# Designing a minibinder against a Gasterosteus aculeatus SEA domain-containing protein

Target sequence: ATRTPPTTTIAVVPTSPAAVTSEAVTTRRLTFRSAGETFTTDLLNPSSAAFQRRASLITSTLVPFYQRAFTAFRTLTVTSFRNGSIINNMDITFASASVPNGTQIGNVLIQAASTITAFNVDLNSIVVDGSQVSSGVSHKISLITASFLVLSSWILSNQQ

Starting minibinder: GPSAEERRRGMLFRVQNLKRYTENQIREARRELAKDPGNPEIILILRLLYEALRILEAAERRLKAQ

Backbone model:
């Protein structure tokens, strides 16, 4: 099995005192598939309007969930799209002192998915740093996540 | 906005998405329970997962019948 160690990146350190020089950030790589959405070749080009529009949509939708879940959250940046319906790749950065593990990062998306209508999130496709979160053999489901599934099921059932 | 048919298809997708995920988590939790029989947290998790699955199956049937 592929176990990707967390990538710790020391931010480019400015020479000024204080704020920026002391904070190291760690990058996690998050991937999920948007099943049922049509891939276009414009999405391969980060300068295209299609890429930028979708990247902005994903960022504006997901950032609030990660900000709420983790005080250490710093940025979420869409890095690429690939064919496979649409495979969405992004980097999420956290303060290195308090980096959540892949299960914690994936659970934020799992718990938010019933409220996300802007794009599809295939819950069984979520990967953090190369390790599958939503269906991996080592994945430990929490009581909190199971409770969210019941709540989400009731919400979806009642929306009909 | 989206048509009634588009809304129905989107809702069906979300229900099926959650259903497949719930089914996978049941398999994982059953495997974990086999390693630690009688664990009350895992037993409670399984009860919640099966409850979610029953709700989702019913929702799926209603959406498919429309």
């Amino acid at each position: 099995a592929t176990r990707t160690p967390p990538t710790t990146t020391i931010a480019v350190v400015p020479t000024s005192p204080a704020a920026v020089t002391s904070e190291a950030v760690t990058t996690r790589r998050l991937t999920f598939r948007s099943a049922g959405e049509t891939f276009t070749t414009d999405l391969l080009n980060p300068s295209s309007a299609a890429f930028q529009r979708r990247a902005s949509l994903i960022t504006s939708t997901l950032v609030p969930f990660y900000q709420r879940a983790f005080t250490a959250f710093r940025t979420l940046t869409v890095t690429s799209f690939r064919n496979g319906s649409i495979i969405n790749n992004m980097d999420i950065t956290f303060a290195s002192a308090s980096v959540p593990n892949g299960t914690q990062i994936g659970n934020v998306l799992i718990q938010a998915a019933s409220t996300i209508t802007a794009f599809n999130v295939d819950l069984n496709s979520i990967v953090v740093d190369g390790s599958q979160v939503s269906s991996g053999v080592s994945h430990k489901i929490s009581l909190i996540t199971a409770s969210f599934l019941v709540l989400s099921s009731w919400i979806l059932s009642n929306q009909q | 906005g989206p048509s009634a048919e588009e809304r129905r298809r989107g809702m069906l997708f979300r229900v099926q998405n959650l259903k497949r995920y719930t089914e996978n988590q049941i398999r994982e939790a059953r495997r974990e329970l086999a390693k630690d029989p009688g664990n009350p947290e895992i037993i409670l998790i399984l009860r919640l997962l099966y409850e979610a699955l029953r709700i989702l199956e019913a929702a799926e049937r209603r959406l498919k019948a429309q």

All structures and binding outcomes here were computed by a model, and none was measured.

## Trial 1: R20S/L48R/A59R

In the binder's first helix, Arg20 grazed the target's Asp122 and Asn124. In the second, Leu48 lay against target Ala146 and Val150, and Ala59 against Ser157. The variant came out ahead in the prediction and became the running best. Ser20 hydrogen-bonded to Asn124, Arg48 added a bond to Ser147, and Arg59 bonded to the backbone of Leu156 and Gln159. Arginine can pack with its stem and bond with its tip, which may have helped, though no replacement was tested alone.

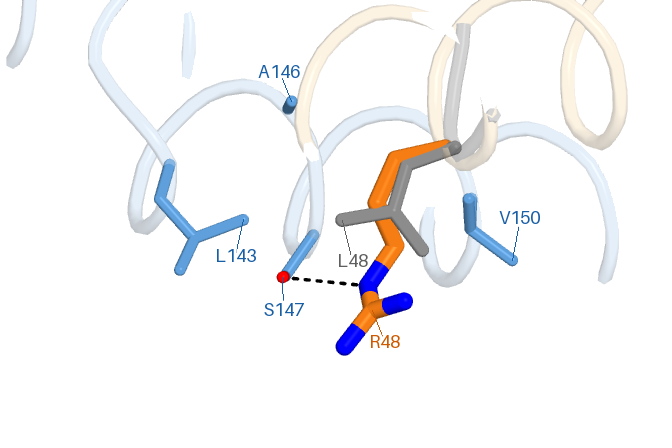
L48R beside target Ala146, Ser147 and Val150, with the old side chain gray, the new one orange and the target's residues blue. These views use one predicted model apiece and draw its polar contacts as dashes; the text goes by what most predictions agree on, which may be fewer bonds.

## Trial 2: A52M

Ala52, in the second helix, rested on the target's Leu149 and Val150. The predicted effect was strongly negative. The model could not place the binder reliably, perhaps because methionine needed more room than this site offered.

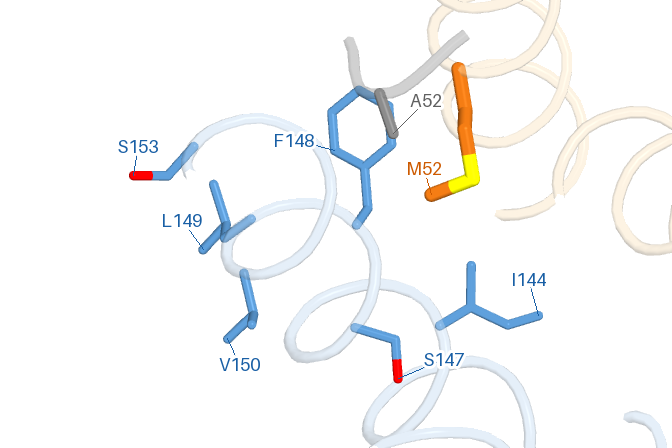
A52M with target Leu149, Val150 and Ser153.

## Trial 3: L56T

Leu56, one turn along, touched the target's Ser153. The replacement was expected to help and was kept. Thr56 only brushed Ser153, while binder Leu18 traded contact with target Leu149 for Ser153. A smaller side chain may have let the helices settle differently.

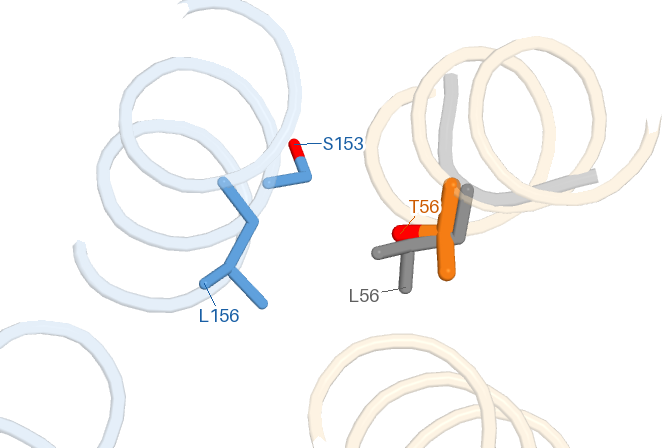
L56T near target Ser153 and Leu156.

## Trial 4: E28Q/I45Q/R48Y

First-helix Glu28 skimmed the target loop around Val137. Second-helix Ile45 covered target Ile141, Ser142 and Leu143, and Arg48 bonded to Ser147. This set fell behind in the prediction. Gln28 met Ser135, Gln45 bonded to Ile141's backbone, and Tyr48 reached Leu143 but lost the Ser147 bond. That loss, or a polar group on a greasy patch, may have been the cost.

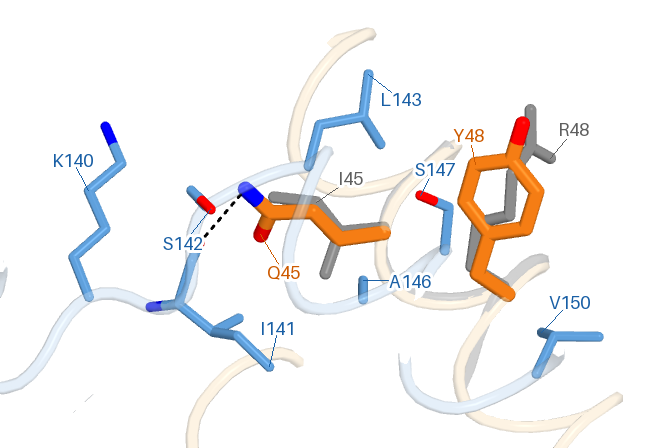
R48Y and I45Q against target Ile141, Leu143, Ala146 and Ser147.

## Trial 5: R59Y

Arg59 bonded to the target backbone at Leu156 and Gln159. The variant came out far behind in the prediction. Tyr59 lay against Leu156 and Ser157 and bonded to Gln160, apparently a poor substitute for arginine's hold on the backbone at the end of the target helix.

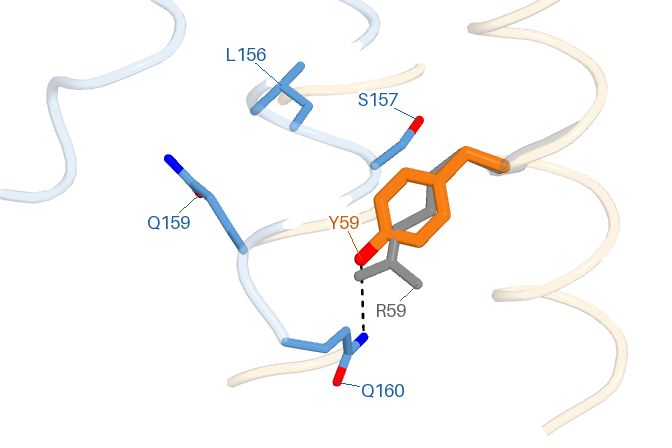
R59Y among target Leu156, Ser157, Gln159 and Gln160.

## Trial 6: M11L/E51M/T56M

Met11, early in the first helix, touched the target's Leu156 and Gln159. Glu51 lay on target Val150, and Thr56 grazed Ser153. Together, the replacements were expected to hurt. Leu11 kept only Gln159, the new methionines rested on Val150 and Ser153, and binder Gln25 lost its bond to target Ser134. Renewed bulk at position 56 may have contributed.

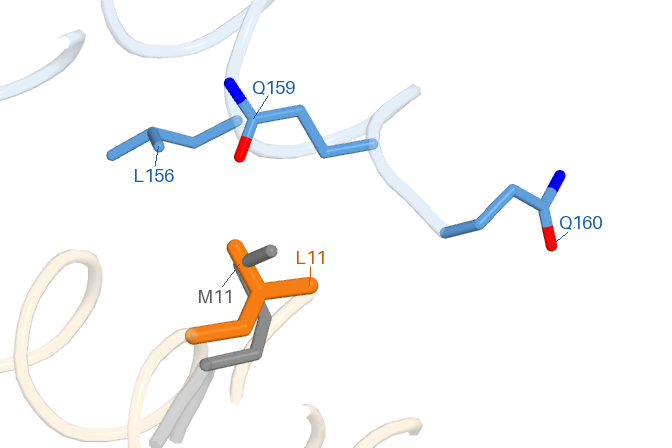
M11L near target Leu156, Gln159 and Gln160.

## Trial 7: F13M

Phe13, in the first helix, leaned on the target's Ala35 and Asn120. The predicted effect was negative. Met13 touched Ala35 and Gly36 but left Asn120, and binder Asn17 exchanged its bond to the target's Val121 backbone for one to Asp122. A flat ring probably suited these loops better.

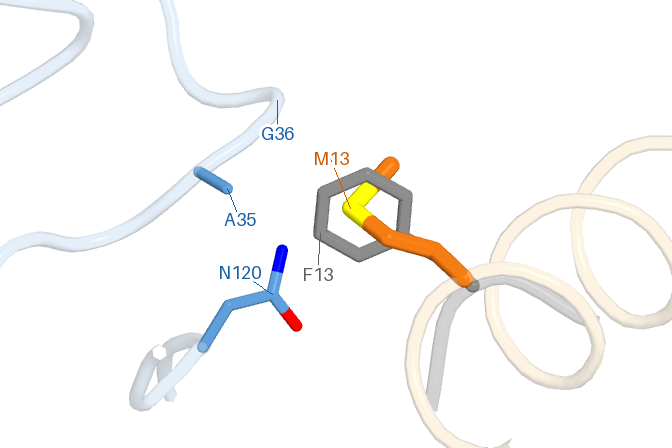
F13M beside target Ala35, Gly36 and Asn120.

## Trial 8: N17I/R31N/R48N

First-helix Asn17 bonded to the target backbone at Val121 and Leu123, Arg31 had no lasting contact, and Arg48 spanned target Ala146, Ser147 and Val150. The combination was expected to hurt badly, and no dependable binding position emerged. Isoleucine cannot make Asn17's side-chain bonds, and asparagine lacks arginine's reach, so either could have been responsible.

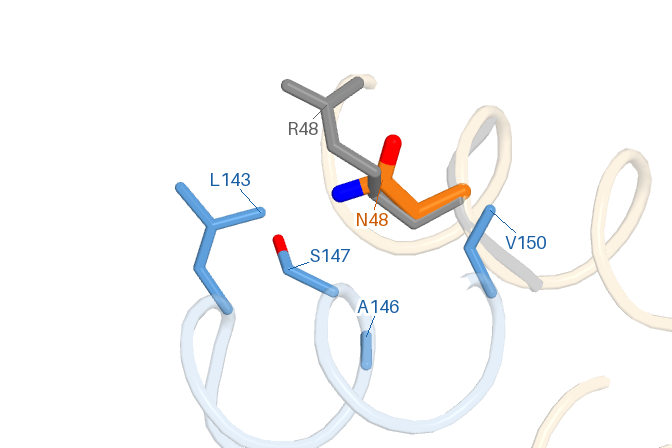
R48N, laid onto the earlier design's pose, with target Ala146, Ser147 and Val150.

## Trial 9: I55E

Ile55, in the second helix, sat against the target's Ser153. The prediction put this variant far behind. Glu55 made only glancing contact with Ser153, Trp154 and Ser157, suggesting that nonpolar packing had been exchanged for a charge with no partner.

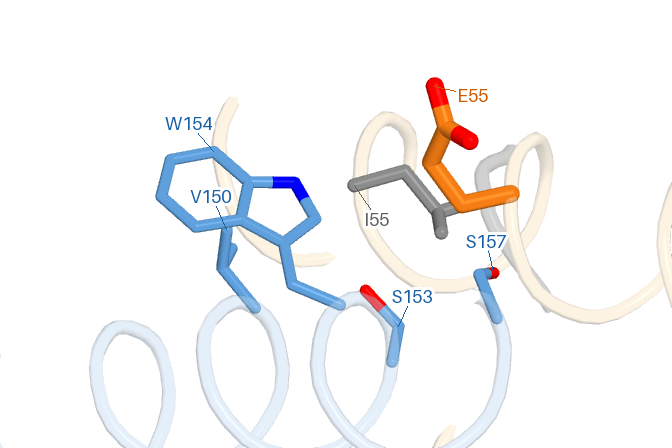
I55E near target Ser153, Trp154 and Ser157.

## Trial 10: M11L/S20R/I45A

Met11 touched the target's Leu156 and Gln159, Ser20 bonded to Asn124, and Ile45 covered Ile141 through Leu143. The predicted effect was negative. Leu11 kept both neighbors, but Arg20 lost the bond and Ala45 reached only Ile141, making those two the likelier causes.

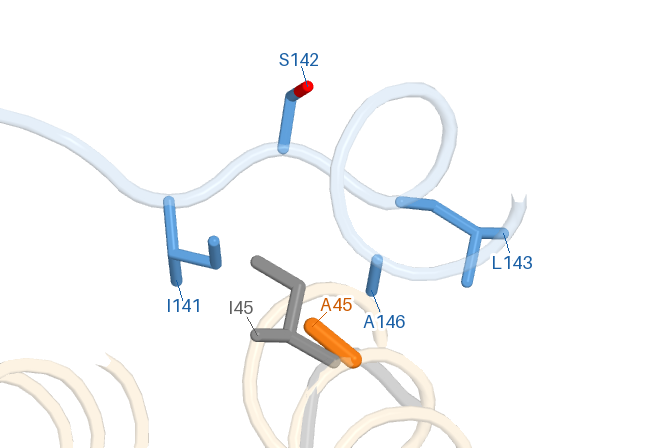
I45A facing target Ile141, Ser142 and Leu143.

## Trial 11: F13Y/A52S

Phe13 met the target's Ala35 and Asn120, and Ala52 met Leu149 and Val150. The pair came out ahead in the prediction and was carried forward. Both sets of contacts survived, and Ser52 added a hydrogen bond to Leu149's backbone. Serine plausibly supplied a bond while staying small enough to fit, although Tyr13's share could not be separated.

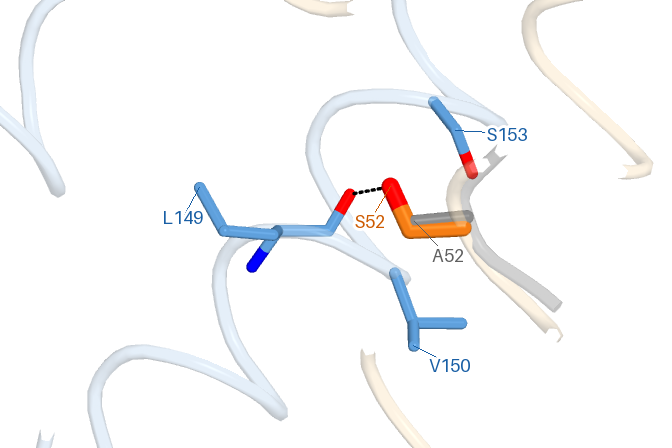
A52S against target Leu149, Val150 and Ser153.

## Trial 12: I45Y

Ile45 lay on the target's Ser142 and Leu143. The replacement was expected to hurt. Tyr45 also reached Ile141 and Ala146, but binder Gln25, Arg48 and Leu49 each lost contact with part of the target. The ring may have crowded out its neighbors.

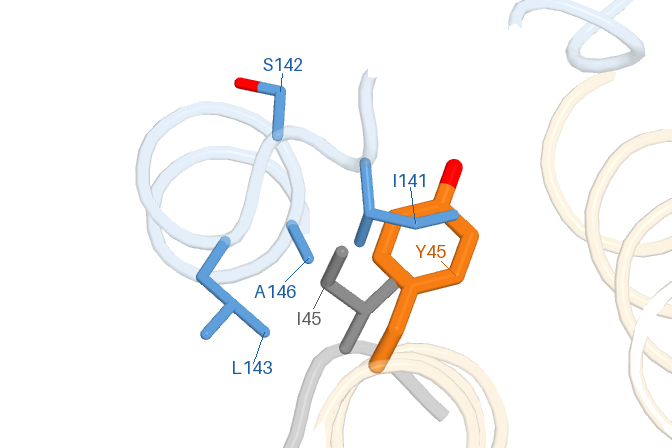
I45Y over target Ile141, Ser142, Leu143 and Ala146.

## Trial 13: M11E/L49R

Met11 touched the target's Gln159, and second-helix Leu49 touched Ala146. The predicted effect was sharply negative. The binder shifted, with Arg49 on target Phe148 and Glu11 just reaching Asn158, while binder Arg14 and Val15 left target Leu156. Charges at these formerly nonpolar positions probably unsettled the fit.

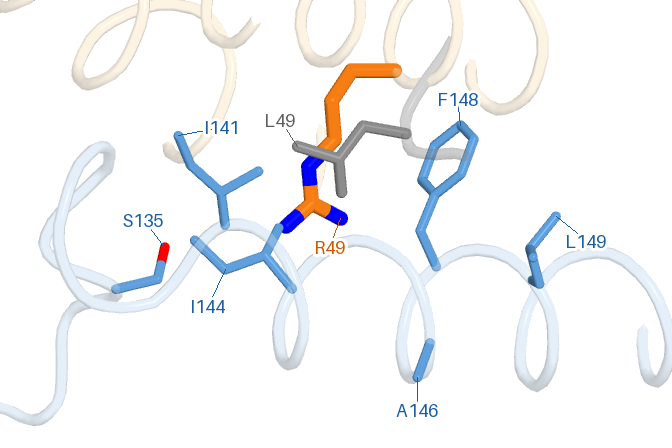
L49R with target Ile141, Ala146 and Phe148.

## Trial 14: R62K

Arg62, late in the second helix, only brushed the target's Ser157. The prediction was essentially unchanged, and the running best stayed. Lys62 made no lasting contact, consistent with a swap of like charges at the rim.

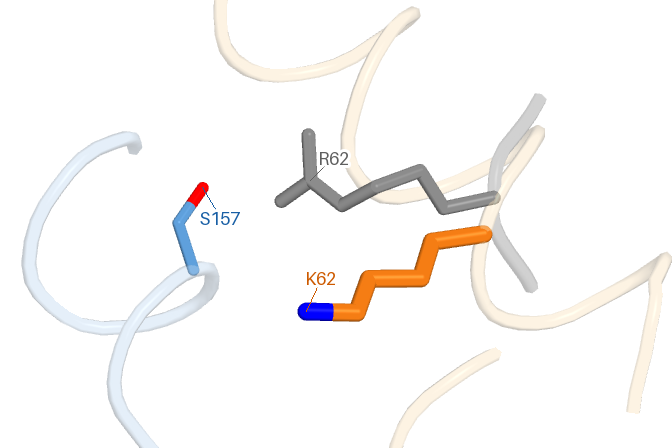
R62K near target Ser157.

## Trial 15: R7L/E28K

Arg7, near the binder's N-terminus, had no regular partner, and Glu28 touched the target's Gly136. The variant came out level in the prediction and was not kept. Leu7 grazed Gln160 and Lys28 bonded to Ser134's backbone, but these additions brought no evident net benefit.

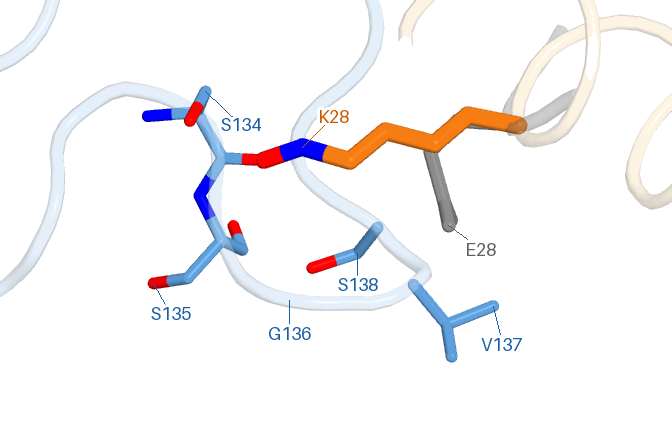
E28K beside the target stretch from Ser134 to Ser138.

## Trial 16: E32Q

Glu32, late in the first helix, skimmed the target's His139. The predicted effect was positive, giving a new running best. Gln32 only grazed Ser138 and Lys140, so its own contacts did not explain the gain. Binder Glu41 formed a salt bridge with target Lys140, but that had also appeared with R62K, without improvement.

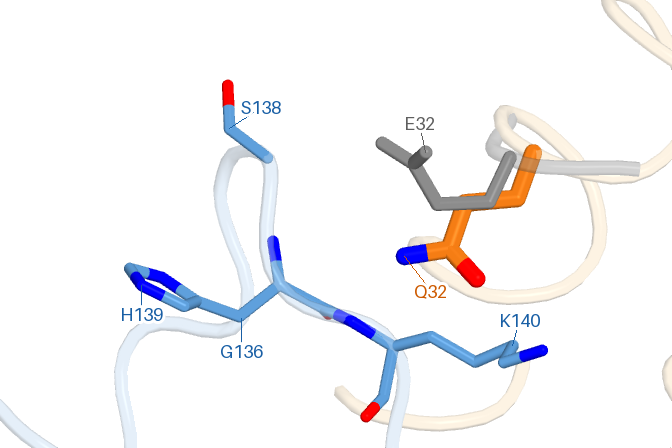
E32Q near target Ser138, His139 and Lys140.

## Trial 17: M11H/I45D

Met11 lay against the target's Gln159 and Gln160, and Ile45 spanned Lys140 through Leu143. The pair came out behind in the prediction. His11 bonded to Leu156's backbone, but Asp45 kept only Ile141, and binder Arg48 left target Val150. A short, charged side chain was probably poor cover for Leu143.

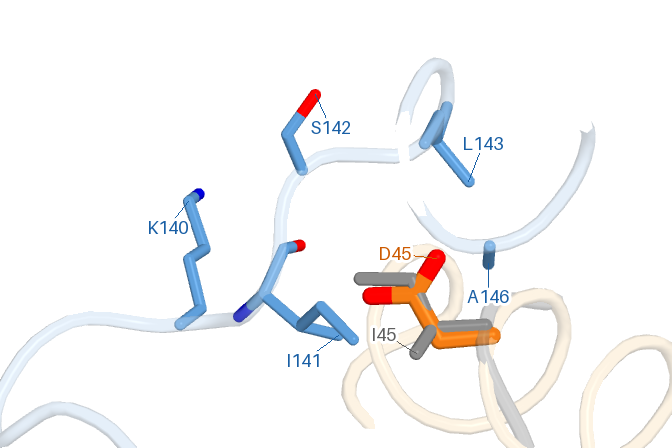
I45D facing target Lys140, Ile141 and Leu143.

## Trial 18: Q25M

Gln25, in the first helix, bonded to the target's Ser134 backbone and touched Ile141. The replacement was expected to hurt. Met25 kept Ile141 but lost the bond, and binder Glu41 lost its salt bridge. The amide seemed to matter more than added hydrophobicity.

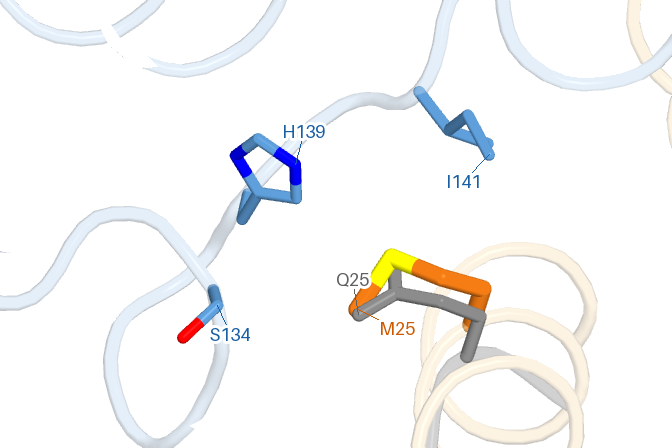
Q25M with target Ser134, His139 and Ile141.

## Trial 19: E28Q/S52Q/R62Y

Glu28 grazed the target's Val137 through His139, Ser52 bonded to Leu149's backbone, and Arg62 brushed Ser157. The prediction left this variant far behind. The binder moved, leaving Gln28 at the edge of target Ser135, Gln52 at the edge of Phe148 and Tyr62 without a partner. As with methionine, a long side chain at position 52 was the likeliest cause.

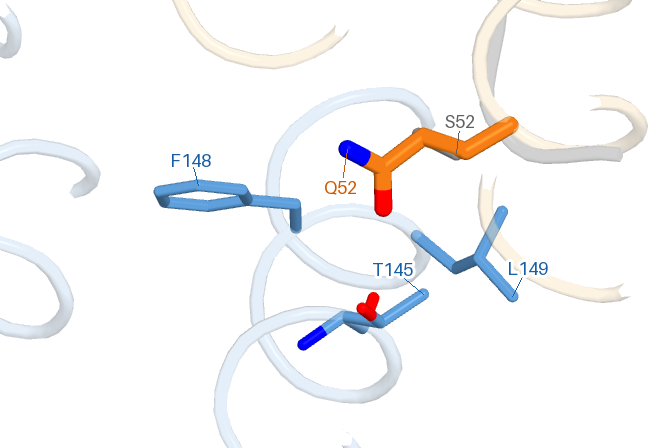
S52Q, with the old binder laid onto the new pose, near target Thr145, Phe148 and Leu149.

## The resulting design

The overall best came from trial 16 and carried F13Y/R20S/E32Q/L48R/A52S/L56T/A59R. It came out far ahead of the start in the prediction, with a confidently modelled interface.

Final sequence: GPSAEERRRGMLYRVQNLKSYTENQIREARRQLAKDPGNPEIILILRRLYESLRITEARERRLKAQ

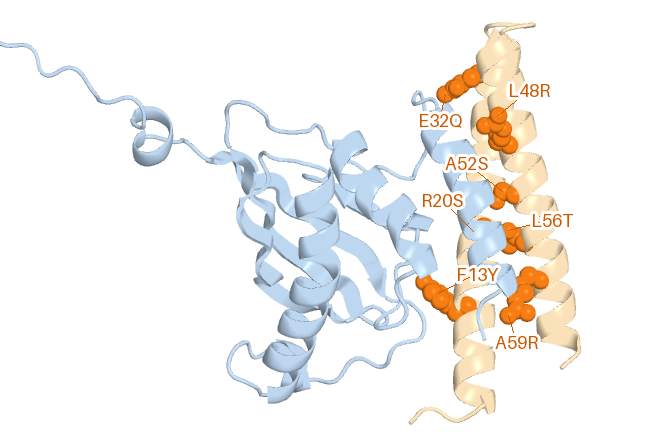
The final complex, with the target pale blue, the binder pale orange and side chains that differ from the start as orange spheres.

## What the predictions favored

Along the target's Leu143–Ser157 helix, the predictions favored nonpolar side chains at binder positions 45, 49 and 55, a small residue at 52 and threonine over leucine at 56. Arginine suited position 59, where it bonded to backbone, and appeared to suit 48, beside target Ser147.

On the binder's first helix, they favored an aromatic ring at 13, an amide at 25 and glutamine over glutamate at 32. Hydrogen bonding from Asn17 and Ser20 to the target's Val121–Asn124 stretch also seemed useful, though neither was tested alone. Binder Arg14, Val15, Leu18 and Tyr21 provided further packing but were never varied, while positions 7 and 62 appeared tolerant.

The predictions argued against long side chains at 52, a negative charge at 55, a bulky ring at 45 or 59, and giving up hydrogen bonds to the target backbone. Evidence against polar or charged residues at 45 and 49 came only from combined replacements.